# Design review: a minibinder against a Flavihumibacter lipocalin-like protein

The binder covers a stretch of β-strands and neighbouring loops on a lipocalin-like domain-containing protein from Flavihumibacter. The strands mix aromatic and aliphatic side chains with polar and charged ones, and one loop presents a phenylalanine beside a pair of aspartates. The 86-residue minibinder meets this surface with its second and third helices and part of its own sheet.

Target sequence: MNIKRNLLTAAILISVKLASAQDCKLHRTTDDFSGKPKVTTGFIEFDNAQLTIDATGREIDYFFVIRNRAANCIGDQSEALFQFAGVKTKIELRNTGGDNCNGFFHILMKGGQYTPAAVQKLSKMKVASITFTDRYGKKTIVELSPEQQDILLKASDCIAKEAKTLER

Starting binder sequence: GDEIPEEEILKEKNVIIVTYKGRDGDKRTFYFLLKDDILYVYKKEGDIARLIQEIPVNSNAKAEVAYLFRSIRDYKKENKVLELLQ

Backbone model:
Amino acid sequence: MNIKRNLLTAAILISVKLASAQDCKLHRTTDDFSGKPKVTTGFIEFDNAQLTIDATGREIDYFFVIRNRAANCIGDQSEALFQFAGVKTKIELRNTGGDNCNGFFHILMKGGQYTPAAVQKLSKMKVASITFTDRYGKKTIVELSPEQQDILLKASDCIAKEAKTLER
Amino acid sequence: GDEIPEEEILKEKNVIIVTYKGRDGDKRTFYFLLKDDILYVYKKEGDIARLIQEIPVNSNAKAEVAYLFRSIRDYKKENKVLELLQ
């Protein structure tokens, strides 16, 4: 009889799904220091690291804070090895930030007209683990749960898409 | 809002001055002031400084400083500010 009223409730749920797709949990703001528009994920938590992904102009920065005091001296030769779930594909990216013993690891990528190649992979493939090698060769393994793999995939895809709106 | 004379910030013992120069030559000056276990970030606006952020000194404070500096990319100044949090 009034099953149409329940279908209208289902239509509202579909609208919530579309709003969830639009709600990438990104914050679009003006960077106080550069004065340029940016989008950011804010901090995303993993078991032994946290991450922000920021886009400003043609640049995307993956900023990791590694929480491992035994291996937190990061230099300009320090590397992050991304291993993807279910495939043999790997990418290795170098710290673009300064020397520090606070576990600060930046991956600043400049894409020009196109999304940077590493971001394209990160937006399409789930990351199972990230291995950071500090400047003394000591390693930190950040293993991502299935939920965390989905969060990073979504965040990378959202940032890549939203960054294109900053370049118009 | 939270505006104070620049002179009063410059009297403080724990102040780091950071200048960012944009591509158009537009200079921006920021003051990092540690007081009462809070790191205050002020933007210079003429003879006054306007508060733009407060960072409580806690386990996340260093990460928040590093995040702020990602757009400036002055790691020497970043390290000076991080030393205030030691």

All structures here are computed, as is every verdict on whether a change helps, harms or maintains binding; nothing is measured. Each design modifies the working design, meaning the best so far, and is compared with it.

## Design 1: F30R

F30, on the binder's third strand, rests against target loop residues D32 and F33. Changing it to arginine is predicted to improve binding. R30 still lies against F33 and adds a hydrogen bond to the D32 backbone, while binder Y20 gains one to the F33 backbone. Arginine probably suits this loop because its hydrocarbon stem can cover a ring while its tip reaches a carbonyl. F30R enters the working design.

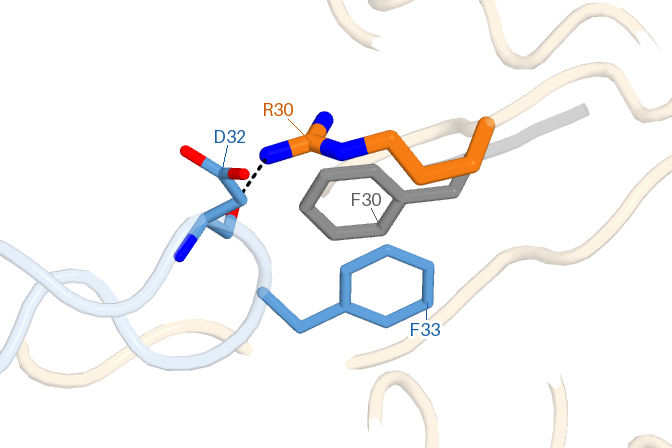
F30R beside target D32 and F33, with the old side chain in gray, the new one in orange and target residues in blue. The close-ups each come from a single predicted structure, whose polar contacts are dashed; a bond that most other predictions lack is treated as absent in the text.

## Design 2: L68W and Y75S

Binder L68, in the second helix, touches target F33, and Y75, in the third, lies over target G97 and G98. Together the changes are predicted to impair binding severely and are dropped. No reliable bound arrangement emerges. Tryptophan may crowd F33, or serine may uncover the flat glycine patch, but the effects cannot be separated.

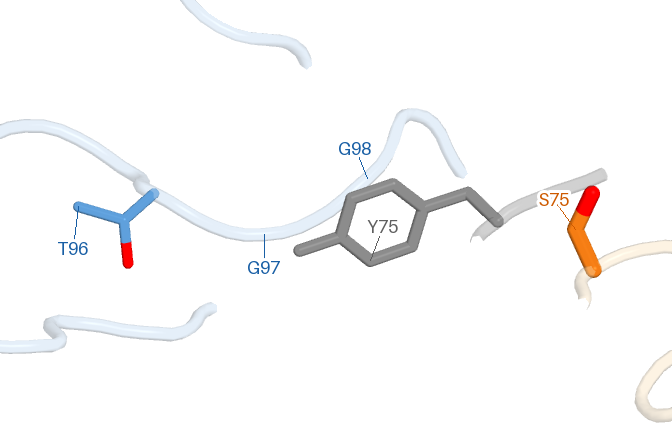
Y75S with target T96, G97 and G98.

## Design 3: A66F

The methyl group of A66, in the binder's second helix, sits against target F63 and F104. With phenylalanine here, the design is predicted to bind far worse, so alanine stays. The binder's placement becomes uncertain. Although an aromatic patch might seem to invite another ring, the helix probably lies too close to admit one.

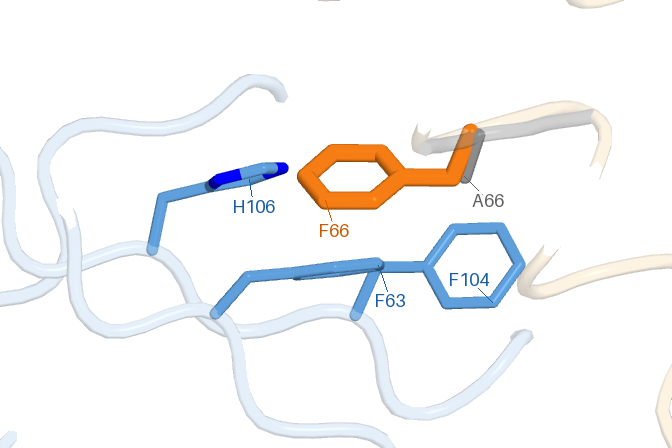
A66F laid onto the earlier design's pose, with target F63, F104 and H106.

## Design 4: G22A and L68R

G22, on the binder's second strand, grazes target S34, while L68 contacts target F33. This pair is predicted to be strongly deleterious and is not kept. A22 only brushes the loop, R68 still meets F33, and binder R23 gains a salt bridge to target E59. These contacts do not explain the loss, though burying a charge in place of leucine is a plausible cost.

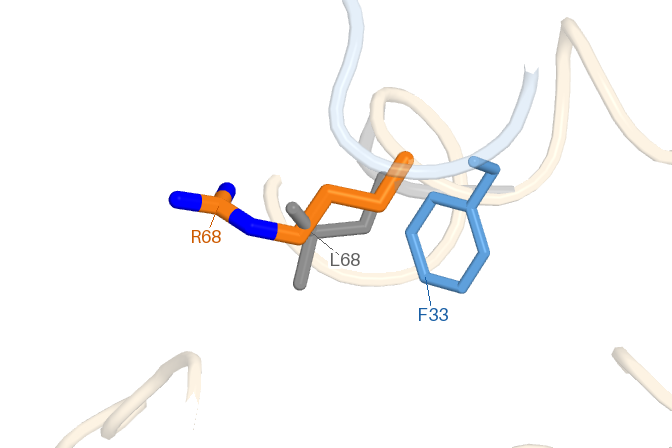
L68R next to target F33.

## Design 5: R28Y and F32L

Both positions lie on the binder's third strand, where R28 hydrogen-bonds to the backbone of target F33 and S34, and F32 leans on F33. The changes are predicted to diminish binding greatly, and both are discarded. Y28 hardly reaches F33, L32 has no lasting target contact, and binder S71 loses its hydrogen bond to target D31. A looser hold on this loop seems to outweigh gains elsewhere, including a hydrogen bond from binder N60 to target Q50.

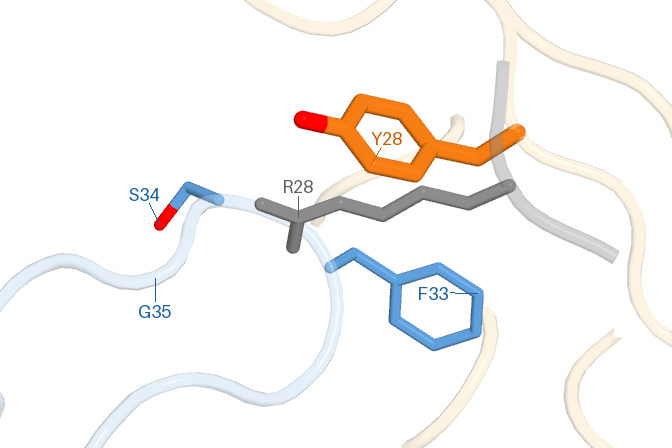
R28Y with target F33, S34 and G35.

## Design 6: K62T and R73Y

K62, in the binder's second helix, skims target N102 and F104. R73, in the loop after that helix, forms a salt bridge with target E59 and touches L108. The variant is predicted to bind much worse, leaving the working design as it is. There is no dependable model of its contacts. Tyrosine cannot replace the charge pairing with E59, which may matter, but K62T could also contribute.

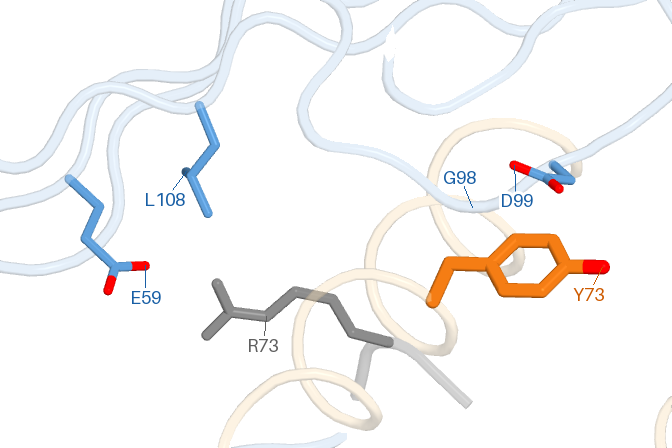
R73Y with target E59, G98, D99 and L108.

## Design 7: A66M and I72V

In the binder's second helix, A66 faces target F63 and F104, and I72 meets target F33. These changes are predicted to impair binding heavily and are set aside. The complex has no well-defined geometry. Methionine may overfill the space at position 66, as suspected for phenylalanine, while the shorter valine may cover F33 less well.

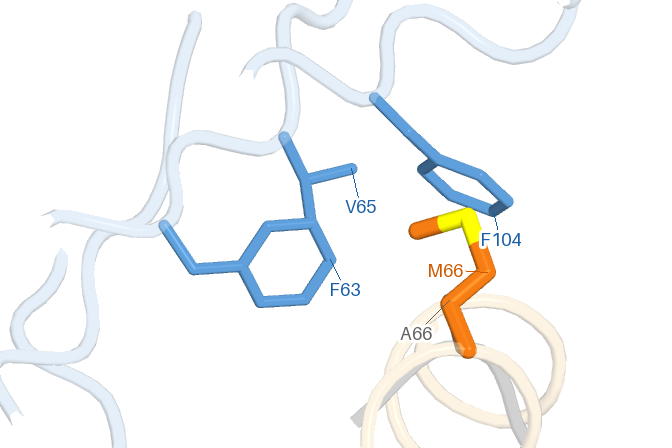
A66M superimposed on the earlier design's pose, with target F63, V65 and F104.

## Design 8: K27N

K27, on the binder's third strand, makes no persistent contact with the target. Asparagine is predicted to be roughly neutral. N27 also stays clear of the target, which probably explains why removing the charge matters so little. The working design retains lysine.

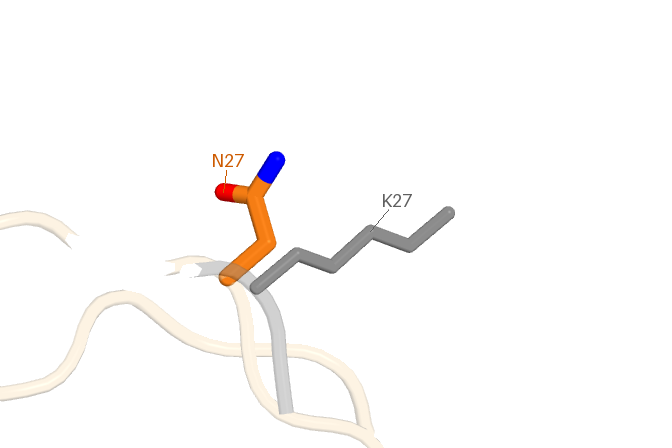
K27N, with no target residue close enough to draw.

## Design 9: F32W and K62Y

Binder F32 rests on target F33, and binder K62 lies at the fringe of target N102 and F104. Placing large aromatics at both positions is predicted to diminish binding sharply, so neither is adopted. The binder cannot be placed with confidence. Crowding at either site is possible, but neither change is tested alone.

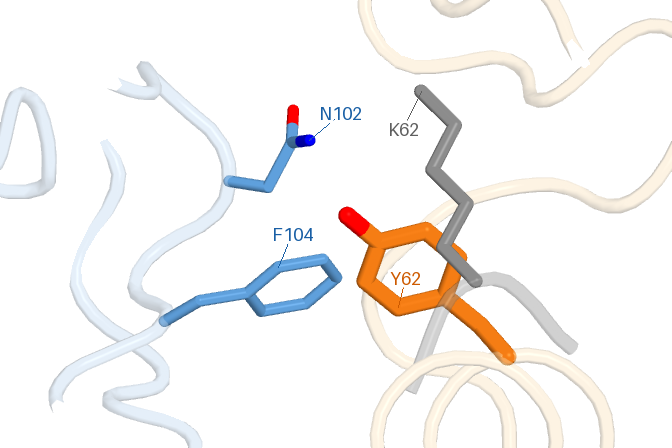
K62Y near target N102 and F104.

## Design 10: S71G

S71, in the binder's second helix, hydrogen-bonds to target D31. The glycine variant is predicted to bind worse, and serine remains. G71 makes only glancing contact with target D31 and S34. The missing hydroxyl is the likely cause, perhaps compounded by glycine's tendency to destabilize helices.

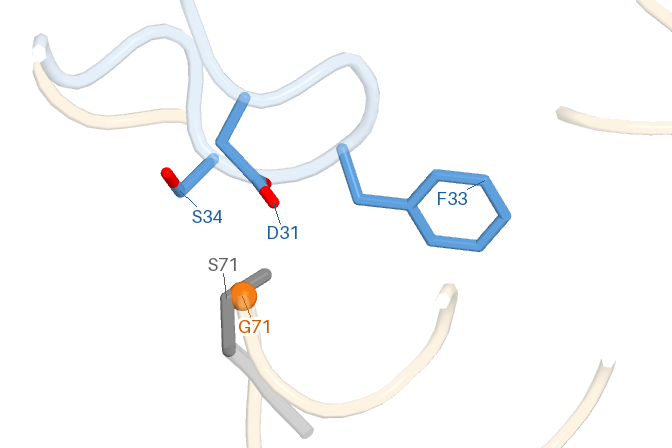
S71G with target D31, F33 and S34.

## Design 11: I72W

Binder I72 is among the side chains surrounding target F33. Tryptophan here is predicted to be highly deleterious and is not carried forward. W72 still touches F33, and new contacts appear, including a salt bridge from binder R30 to target D32. However, binder R28 loses its hydrogen bond to the F33 backbone. The bulky ring may shift how the loop sits, at a cost the added contacts do not repay.

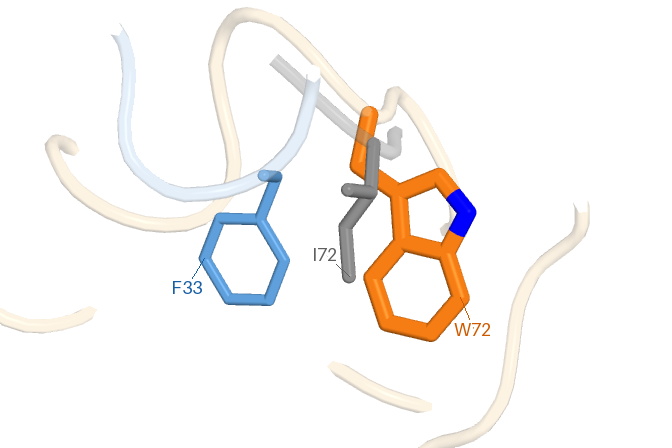
I72W beside target F33.

## Design 12: F69I and R70N

These residues are neighbours in the binder's second helix. F69 scarcely reaches target F33, while R70 lies against target D54 and forms salt bridges with D54 and D61. The pair of changes is predicted to boost binding. I69 now settles against F33, and N70 hydrogen-bonds to D61 and contacts target H106.

The branched isoleucine may fit F33 better, and a compact amide may suit the strand surface better than a long charged chain that is costly to strip of water. Either change could account for the gain, and both join F30R in the working design.

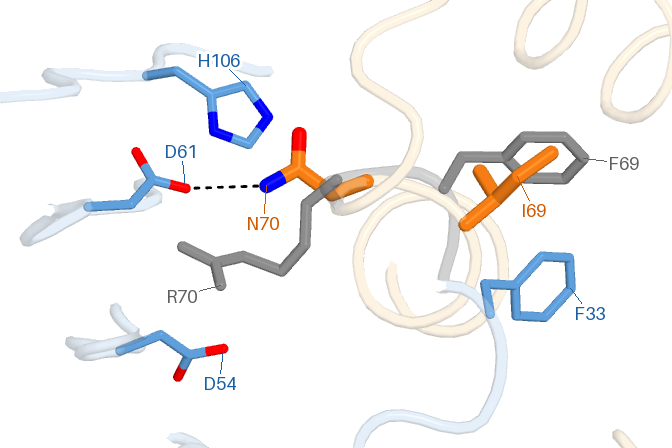
R70N and F69I with target F33, D54, D61 and H106.

## Design 13: Y67H

Y67 reaches from the binder's second helix to hydrogen-bond with target K38, T40 and D54, its ring nestled against F43, T52, D54 and F63. Histidine is predicted to impair binding drastically, so tyrosine stays. No trustworthy pose results. The smaller, more polar ring probably can neither fill this site nor reach the same hydrogen-bond partners.

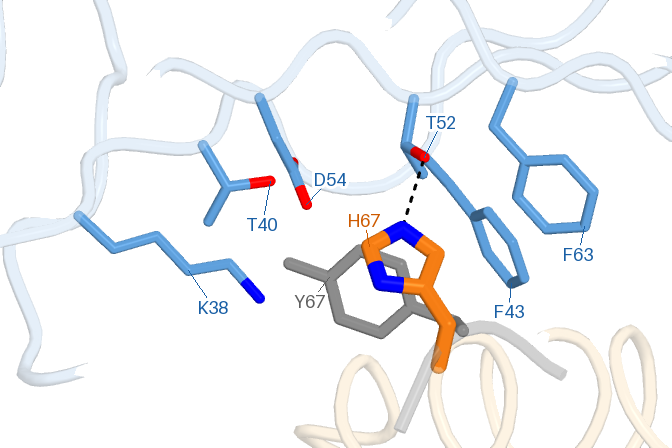
Y67H among target K38, T40, F43, T52, D54 and F63.

## Design 14: G22A and R30F

Binder G22 now has no stable target contact, while R30 bonds to the backbone of target D32 and lies against F33. Adding alanine and restoring the original phenylalanine is predicted to diminish binding, and neither change is kept. A22 remains out of contact. F30 touches D32 and F33 without the hydrogen bond, binder Y20 loses its bond to the F33 backbone, and binder R23 and V41 lose their packing against target K36 and F33, respectively. This mirrors design 1 and points to R30F, although G22A may play a part.

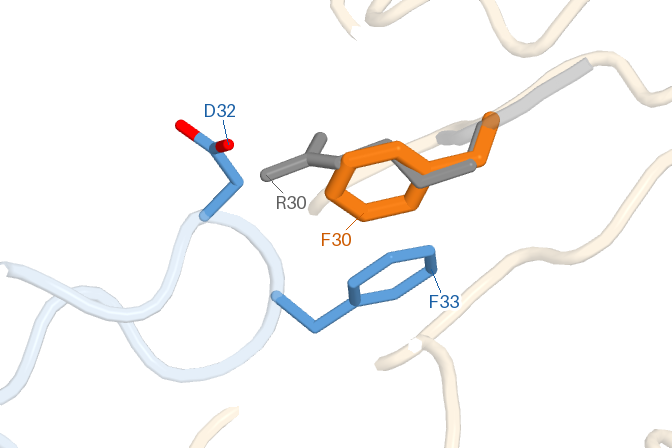
R30F with target D32 and F33, the old binder laid onto the new pose.

## Design 15: L68R

Binder L68 offers a nonpolar surface to target F33. With arginine as the sole change, the design is predicted to bind far worse, and leucine is retained. The binding geometry is unresolved. The result suggests that L68R could explain the loss in design 4, and, with design 2, that this position accepts neither charge nor extra bulk readily.

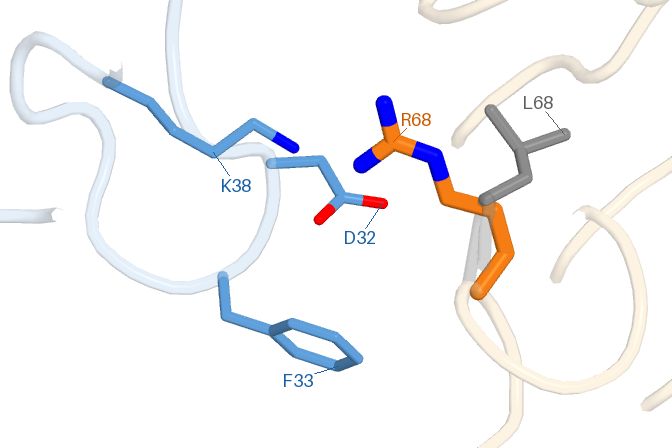
L68R with target D32, F33 and K38.

## The final design: F30R, F69I and R70N

Design 12 is the best overall. It is predicted to bind far better than the starting binder, and its interface is modelled with confidence.

Final binder sequence: GDEIPEEEILKEKNVIIVTYKGRDGDKRTRYFLLKDDILYVYKKEGDIARLIQEIPVNSNAKAEVAYLINSIRDYKKENKVLELLQ

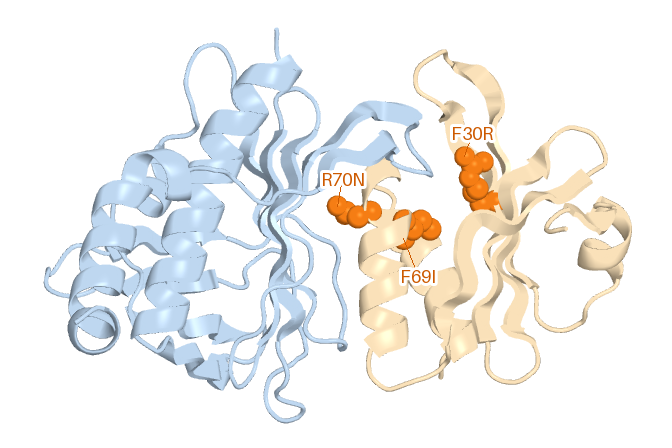
The whole final complex, with the target in pale blue, the binder in pale orange and side chains that differ from the start as orange spheres.

## What this target wants from a binder

The predictions favor a close-fitting pocket around target F33, lined by binder Y20, F32, V41, L68, I69 and I72, with medium-sized aliphatic side chains at the helical positions. They also favor hydrogen-bond donors around the rim: binder Y20, R28 and R30 engage the backbone of the target loop, and S71 engages target D31. Location matters, since arginine is favored at position 30 and disfavored at 68, although both positions touch F33.

Across the target's strands, the predictions favor tyrosine at binder position 67, for both packing and hydrogen bonding, and a small residue at 66, opposite target F63 and F104. Binder N70 near target D61 and binder R73 near target E59 are reasonable to keep, though the evidence for them, as for R28, F32 and I69, comes from paired changes. Binder position 27 appears tolerant.

The changes to avoid, on these predictions, are extra bulk at binder positions 66 and 72, a positive charge at 68, a smaller ring at 67, and the removal of hydrogen bonds to the target's D31–S34 segment.